Q: The target is a peptidase M15A C-terminal domain-containing protein from Pseudomonadota.

Target sequence: MYQCEHFKIQELVPPAIFEACGEGAWELLDERLLITLDRLRKLYGPITVNNWHVGQEREWSGLRTPESPFYSPTSQHTFGRAADCIFHRTDAESVRKHILADHDDPNFDLIGGIELGTSWLHFDVRNCERIKAFHP

Starting minibinder: MRKRYRFSKERFRRRLRLIIKLLKAPNEKDMSLFIFLFEQFITRYKDENPDESSKEEFAEIIKEVFKEEV

Structure prediction before any mutation:
């Protein structure tokens, strides 16, 4: 079971999942997502995904369940394969540009999808030869 | 070039063991959560193992884990 070095599980799952599963909730997230999150954190500095555990409002930027107003049964968030990242030392567009410049970079080789045009970085993990860039 | 990931049977067992605990003293929310997560596991397993279509292997893992948690 992979657990992030740089993230607490509360940052990656909604409150109901943490309440039900505690630290076991690491099993509900794709290991490719978790490995990539640690890589991005090392490269670009501090990242916010969720922040409900410190009294703030973000709870659906990692794993999503049907309780979410953003829920979709086909979203990669629903399968624990996606994260919406806010970088504190850089912006989402700069990170997207770096990732899309080299699909084979070992830091990005698990990334499957990247969302364009948002102030956060949405990425997901998939088995694919090339990273798919898409608009919401 | 790019690494291809496959959903392992061992990871499927661990995830199943995790969510079965929701059934120990269930309320309606715990039941709904269990059903959601179980369906997600089956969908993900099938999507990531298209060349492993053996229903017997899948059913054996489910039986094994449920028998442990009875």
């Amino acid at each position: 079971m992979y657990q992030c070095e740089h993230f607490k599980i509360q940052e990656l799952v909604p409150p109901a999942i943490f309440e039900a599963c505690g630290e076991g909730a690491w099993e509900l997230l794709d290991e490719r997502l978790l490995i990539t999150l640690d890589r991005l954190r090392k490269l670009y500095g501090p990242i916010t995904v969720n922040n409900w555990h410190v009294g703030q409002e973000r709870e659906w930027s990692g794993l999503r369940t049907p309780e979410s107003p953003f829920y979709s049964p086909t979203s990669q968030h629903t399968f624990g394969r996606a994260a919406d990242c806010i970088f504190h030392r850089t912006d989402a567009e700069s990170v997207r540009k770096h990732i899309l410049a080299d699909h084979d970079d070992p830091n990005f080789d698990l990334i499957g999808g990247i969302e364009l045009g948002t102030s956060w970085l949405h990425f997901d993990v998939r088995n694919c030869e090339r990273i798919k860039a898409f608009h919401p | 070039m790019r690494k291809r990931y496959r959903f392992s049977k061992e990871r499927f067992r661990r995830r199943l063991r995790l969510i079965i605990k929701l059934l120990k003293a269930p309320n309606e929310k715990d039941m709904s959560l269990f059903i959601f997560l179980f369906e997600q596991f089956i969908t993900r397993y099938k999507d990531e193992n298209p060349d492993e279509s053996s229903k017997e292997e899948f059913a054996e893992i489910i039986k094994e884990v449920f028998k442990e948690e009875v």

A: The structures and binding changes here all come from a computational model, and none is measured.

Q: Is Y5M + L22V + E48P worth synthesizing if my goal is tighter binding?

A: No, it is predicted to bind worse. In the binder's opening loop, Tyr5 lies against target Glu31 and Arg32; methionine shifts to target Asp30, keeping the backbone hydrogen bond to Asn127. Proline in the binder's second helix removes Glu48's salt bridges to target Arg32 and Arg81 and may strain the helix. Binder position 22, in the first helix, stays peripheral.

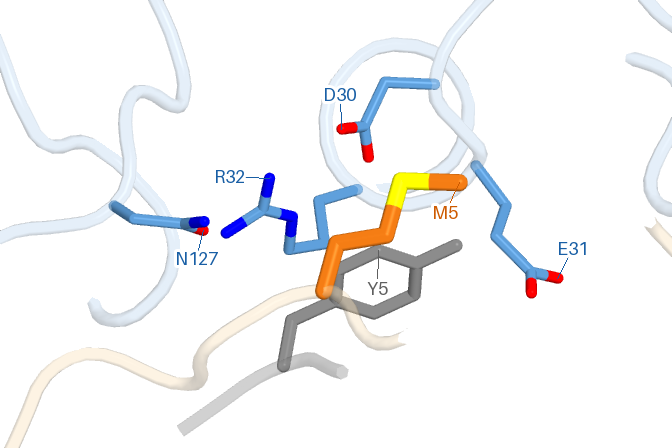
Y5M, with the old side chain gray, the new one orange, and target Asp30, Glu31, Arg32 and Asn127 blue. In every panel, a dashed line is a polar contact in that particular model; the text counts only contacts that most of the models share.

Q: Would L18V + D30N + R44S strengthen the binder's grip?

A: Yes, the predicted grip strengthens, and this variant becomes the incumbent, the best design so far. In the first helix, Val18 keeps leucine's contacts with target Cys21, Gly24 and Leu28 and adds Glu27. In the second, Arg44 pairs with target Asp30 but sits near the positive Arg32 and Arg81; serine hydrogen-bonds to Arg81 instead. Binder Asn30 only grazes the target. Relieved repulsion may help, though no swap is isolated.

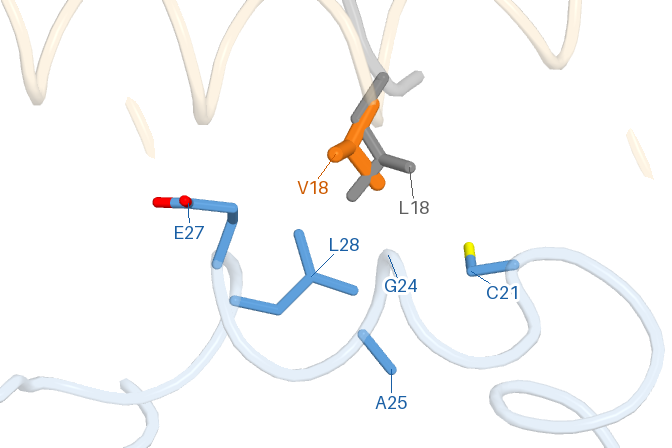
L18V beside target Cys21, Gly24, Glu27 and Leu28.

Q: Is R4S + R15M + Q40Y something I'd regret ordering?

A: Probably; predicted binding gets worse. Binder Arg15, in the first helix, hydrogen-bonds to the backbone of target Glu27, which methionine's side chain cannot do. Ser4 in the opening loop largely loses arginine's contact with target Asn127. In the second helix, Tyr40 meets the same target Thr78 and Phe79 as glutamine, so its ring finds no new partner to offset those losses.

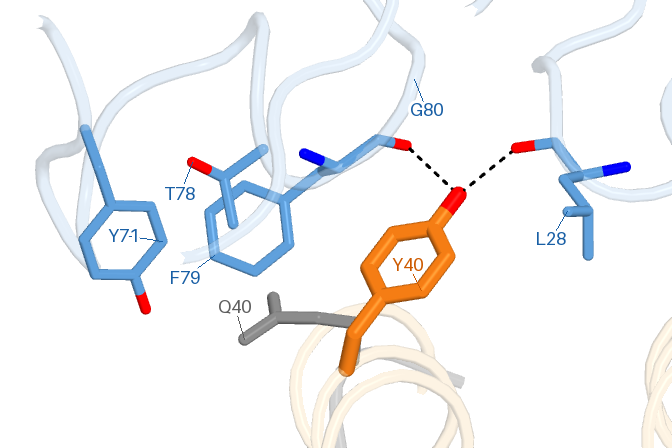
Q40Y near target Tyr71, Thr78 and Phe79.

Q: Would R11T + Q40K + T43I count as affinity-maturing?

A: No, predicted affinity stays flat, so the incumbent stands. Thr11 in the binder's first helix gives up arginine's salt bridge to target Glu31, while Lys40 gains a hydrogen bond to the backbone of target Pro73. Ile43, in the second helix, rests against target Phe79 as threonine does. The gain and loss may cancel.

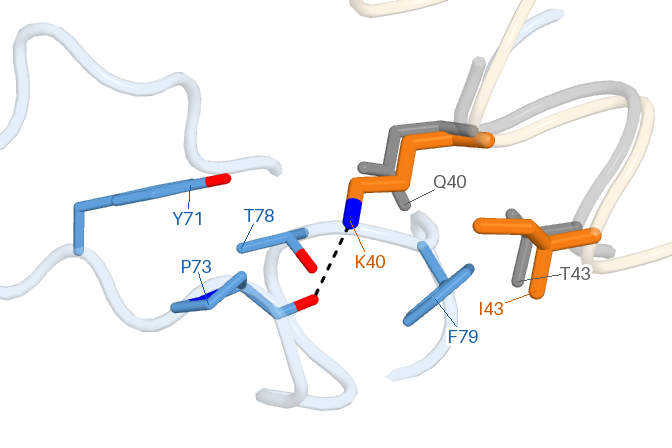
Q40K + T43I with target Pro73, Thr78 and Phe79.

Q: Is Y5L + R11M worth making for tighter binding?

A: No, it probably binds worse, by the model's estimate. Binder Leu5 still touches target Arg32 but loses the Glu31 contact and the backbone hydrogen bond to Asn127. Binder Met11 cannot replace arginine's salt bridge to that same Glu31. Two nonpolar side chains seem a poor match for this charged patch.

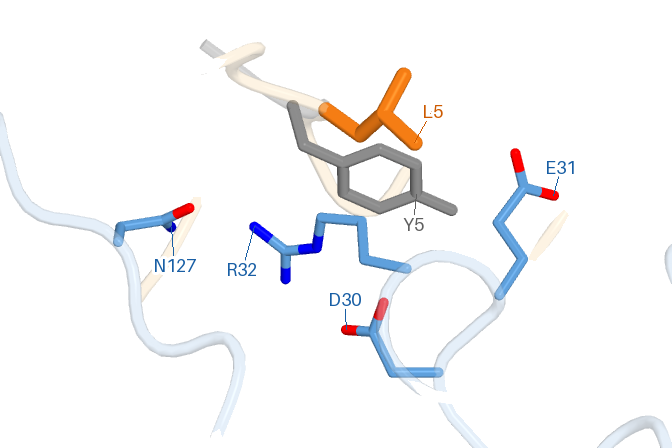
Y5L beside target Glu31, Arg32 and Asn127.

Q: Would R2K + I19M + L22I tighten the hold on the target?

A: No, the modelled hold weakens. Arg2, in the binder's opening loop, hydrogen-bonds to the backbone at target His103, Phe108, Asp109 and Ile111. Lysine keeps the charge but lacks arginine's broad, branched head and loses these bonds. In the first helix, Met19 slips away from target Leu28, while Ile22 gains contact with Cys21.

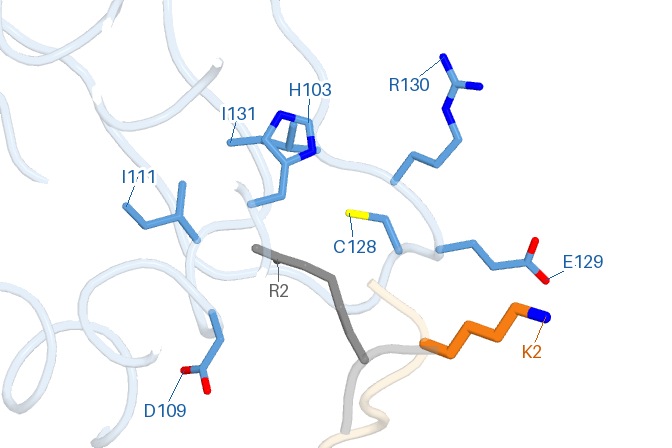
R2K near target His103, Asp109, Ile111 and Glu129.

Q: Would I regret ordering R15K + E48D?

A: Not really; predicted binding is about the same, and the incumbent stays. Binder Lys15 preserves the hydrogen bond to target Glu27's backbone, though it loses touch with Leu28. Binder Asp48 keeps the salt bridge to target Arg32 and adds one to Arg81. Both swaps conserve charge, which may explain the tolerance.

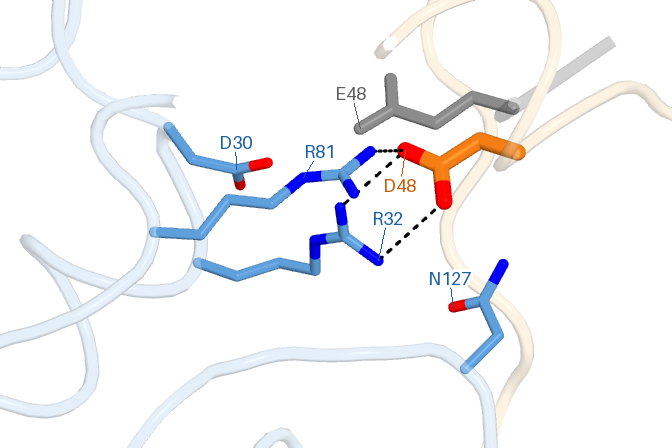
E48D among target Asp30, Arg32 and Arg81.

Q: Does R2K + K29L mature affinity?

A: No, it erodes predicted affinity. Of arginine's hydrogen-bond partners, binder Lys2 retains only target His103. In the second helix, Leu29 trades lysine's salt bridge to target Glu19 for contact with Glu67, whose charge it cannot balance. Either loss could matter.

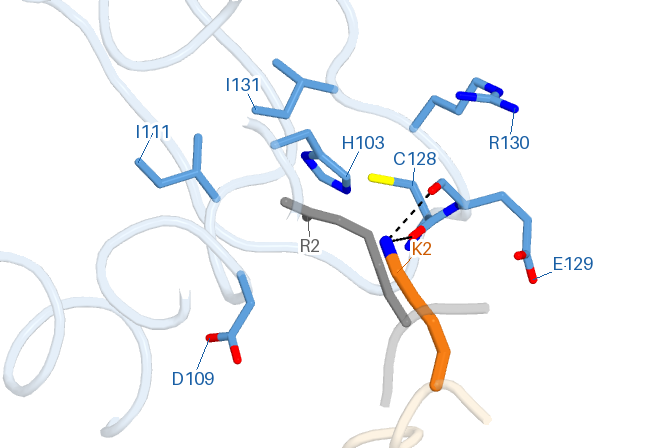
R2K with target His103, Asp109 and Ile111.

Q: Should I synthesize M1I + I19V + E48R for tighter binding?

A: No, it is expected to bind worse. Binder Arg48 pairs with target Asp30, but replaces glutamate's attraction to Arg32 with a positive charge beside both Arg32 and Arg81, a plausible penalty. The shorter Val19 scarcely reaches target Leu28, and Ile1, at the binder's tip, only brushes the target.

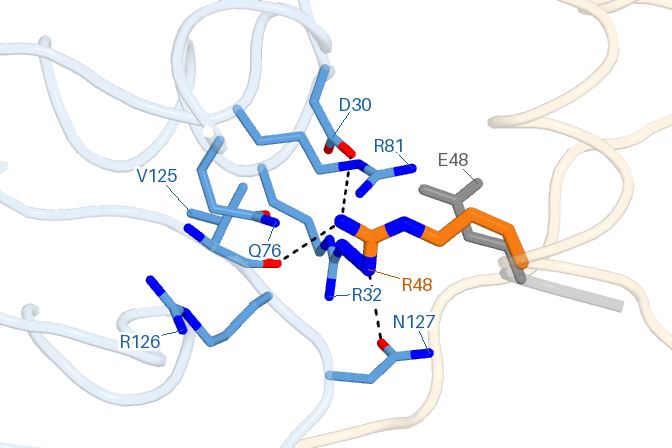
E48R facing target Asp30, Arg32 and Arg81.

Q: Would R2K + Q40D strengthen the grip?

A: No, predicted binding stays roughly level, and neither swap is kept. Binder Lys2 again loses arginine's hydrogen bonds, and Asp40 touches target Thr78 but leaves Phe79. Binder Arg15 and Ser44 gain contacts that may compensate. Losing the Arg2 bonds therefore does not always mean a worse prediction.

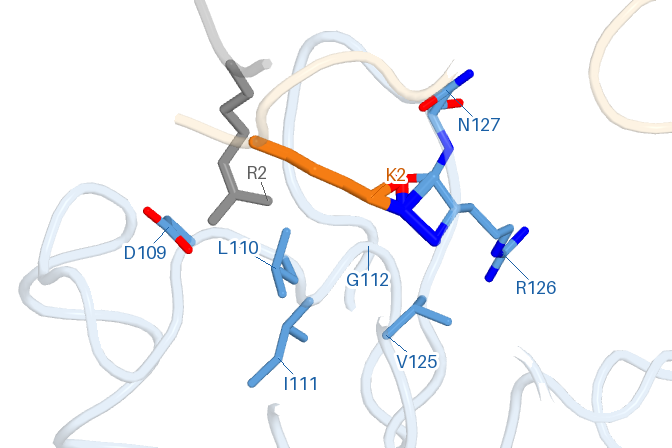
R2K near target Asp109, Ile111 and Asn127.

Q: Is A25S + S32E + F41A an order I'd regret?

A: No, it improves predicted binding and becomes the incumbent. Binder position 25 lies in the loop between the helices, and 32 and 41 in the second helix. None has a stable target contact before or after, so the contacts do not explain the gain.

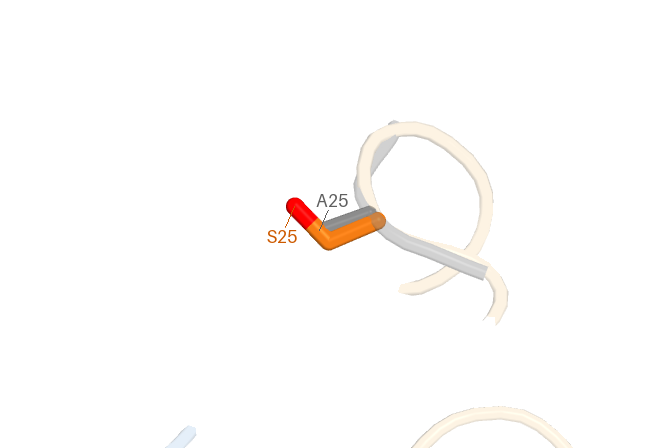
A25S, with no target residue close enough to be drawn.

Q: Would L37Q + E48P be an affinity-maturing change?

A: No, predicted affinity falls sharply. Leu37, in the binder's second helix, spans the hydrophobic target residues Ile17 and Leu28; polar glutamine keeps only Leu28. Pro48 removes the salt bridge to target Arg32, and binder Val18 and Thr43 lose contacts too. Poorer hydrophobic packing and a disturbed helix could both contribute.

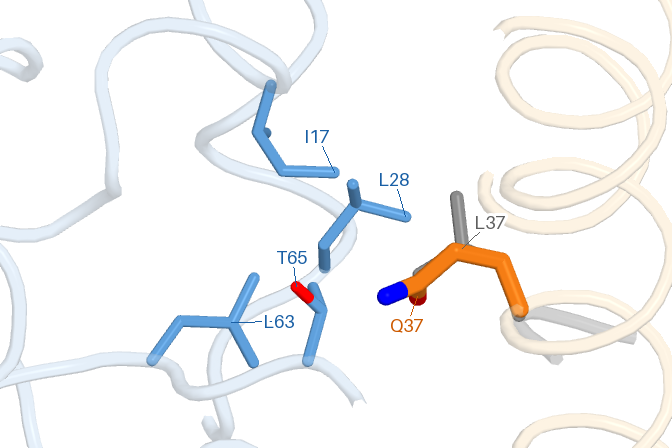
L37Q beside target Ile17 and Leu28.

Q: Is R2Y + Q40K worth synthesizing for tighter binding?

A: Yes, likely worth it: predicted binding improves, making this the incumbent. Binder Tyr2 gives up arginine's backbone bonds and lays its ring against target Asn127, Cys128 and Glu129. Lys40 keeps the contact with target Phe79 and reaches Pro73's backbone. Binder Asp47 gains a hydrogen bond to target Asn127, while Glu48 loses its salt bridge. Q40K also appears in an earlier level variant, so Tyr2 may contribute, but neither swap is isolated.

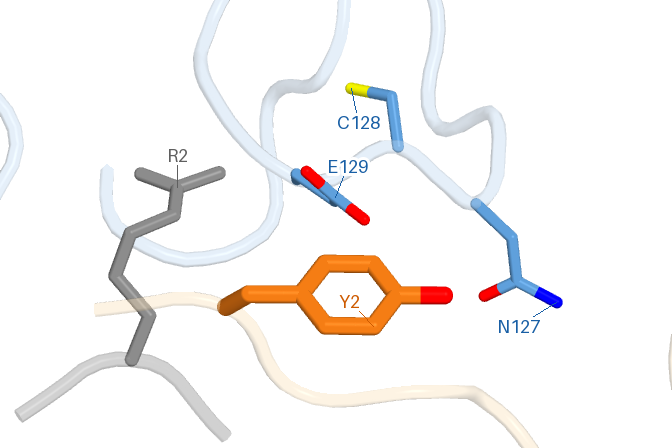
R2Y by target Asn127, Cys128 and Glu129, with the old binder laid onto the new pose.

Q: Would Y2R + K9L firm up the grip?

A: No, the predicted grip weakens. Binder Arg2 recovers backbone bonds to target His103, Phe108 and Ile111 but leaves Asn127 and Cys128, and binder Tyr5 loses a hydrogen bond to target Glu31. Position 9, in the binder's first helix, makes no lasting contact either way. This suggests tyrosine suits position 2 better, although K9L could act indirectly.

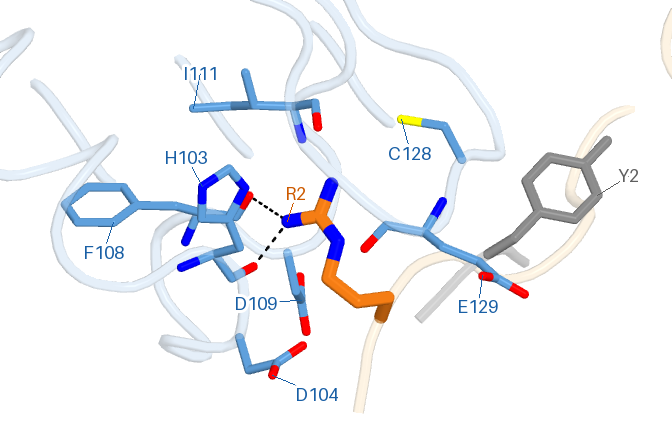
Y2R near target His103, Phe108 and Ile111, with the old binder laid onto the new pose.

Q: Would I regret ordering Y5F + V18H + K40V?

A: Probably; predicted binding gets much worse. Binder Phe5 keeps the ring contacts but lacks the hydroxyl to bond with target Glu31. The larger, more polar His18 loses target Cys21 and Leu28. Val40 still meets target Phe79 but cannot bond to Pro73. With three sites disturbed, no single swap takes the blame.

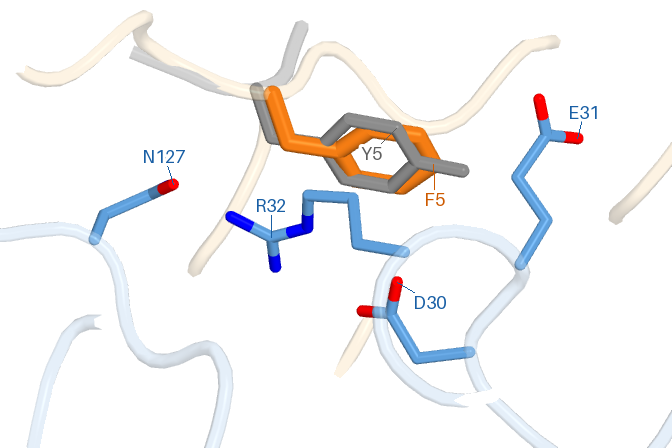
Y5F beside target Glu31, Arg32 and Asn127.

Q: Is R14S + I19D + L33N affinity-maturing?

A: No, computed affinity declines. Ser14, in the binder's first helix, loses arginine's salt bridge to target Glu27. Asp19 puts a charge near the hydrophobic target Leu28 and mostly loses that contact. In the second helix, Asn33 still touches target Ile17, though a polar amide probably suits it less than leucine.

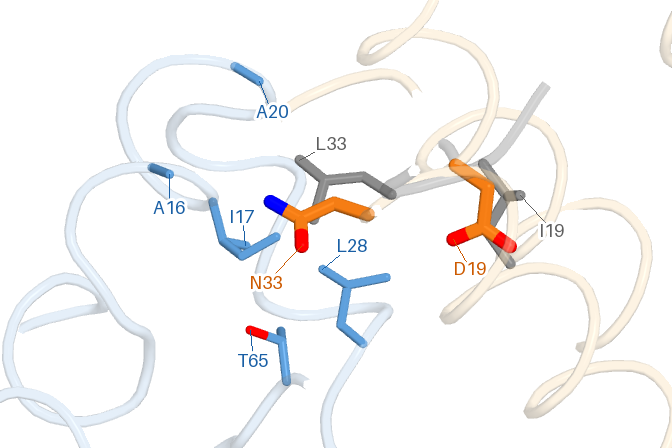
L33N and I19D with target Ile17 and Leu28.

Q: Is R11K + V18I + F36W worth making if I want tighter binding?

A: No, it is predicted to bind worse, despite new contacts. Binder Lys11 forms salt bridges to target Glu27 and Glu31, which arginine only skims in the incumbent. In the second helix, Trp36 keeps phenylalanine's partners, adds target Arg64 and hydrogen-bonds to Tyr71. However, Ile18 loses target Leu28, and binder Ser44 loses its bond to Arg81. Extra bulk may unsettle the fit, but the contacts leave the cause unclear.

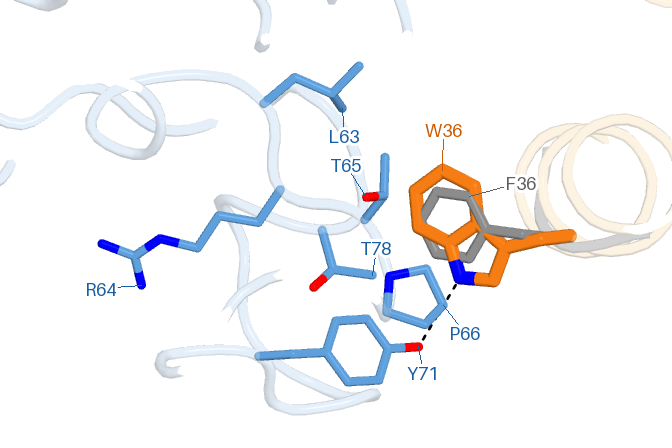
F36W among target Arg64, Thr65, Pro66, Tyr71 and Thr78.

Q: Would Y5R + R11Y + K29G strengthen the hold?

A: No, the modelled hold weakens. Binder Arg5 loses all of tyrosine's contacts, with target Glu31, Arg32 and Asn127, and Gly29 drops the salt bridge to target Glu19. Tyr11 gains a hydrogen bond to target Leu29's backbone, apparently too little to compensate.

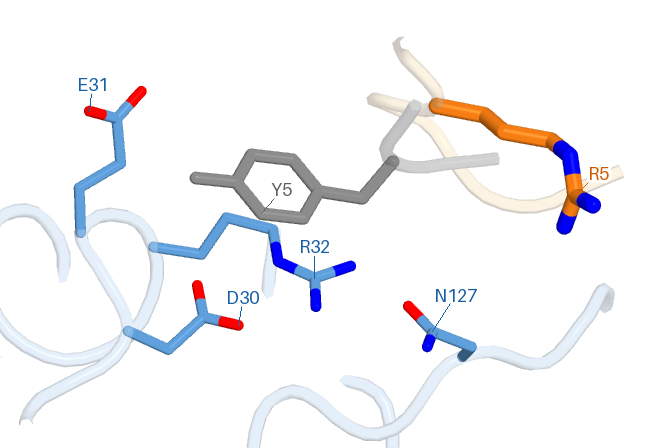
Y5R near target Glu31, Arg32 and Asn127.

Q: Which design comes out best overall?

A: The incumbent carrying R2Y + L18V + A25S + D30N + S32E + Q40K + F41A + R44S. It is predicted to bind far better than the starting design, with a confidently modelled interface.

Final sequence: MYKRYRFSKERFRRRLRVIIKLLKSPNEKNMELFIFLFEKAITSYKDENPDESSKEEFAEIIKEVFKEEV

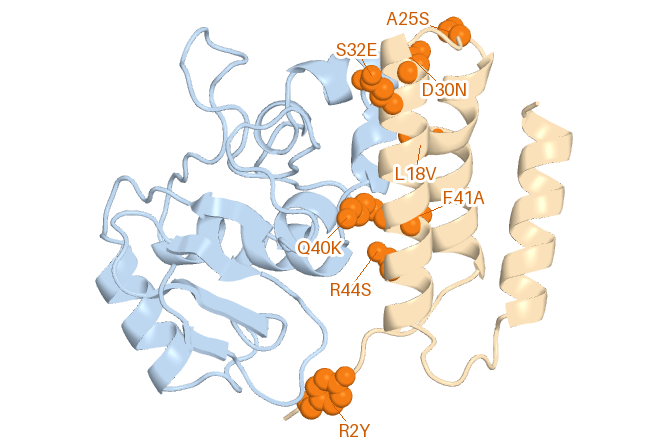
The final complex, with the target pale blue, the binder pale orange and the changed side chains as orange spheres.

Q: What does this target want from a binder?

A: The predictions favor hydrophobic residues over target Ile17, Cys21 and Leu28, supplied by binder Val18, Ile19, Leu33 and Leu37, with Phe36 against target Thr65, Pro66, Tyr71 and Thr78. They also favor tyrosines at binder positions 2 and 5, around target Asn127; every variant replacing Tyr5 fares worse.

Around these, the preferred design has positive side chains at binder 14 and 29 for target Glu27 and Glu19, hydrogen-bond donors at 15 and 40 for the backbone of target Glu27 and Pro73, and small, polar Ser44 beside target Arg81.

The predictions argue against polar residues on the hydrophobic patch, proline at binder 48, and positive charge facing target Arg32 and Arg81. Because the swaps come in groups, these preferences are inferences, and extra contacts alone do not ensure better predicted binding.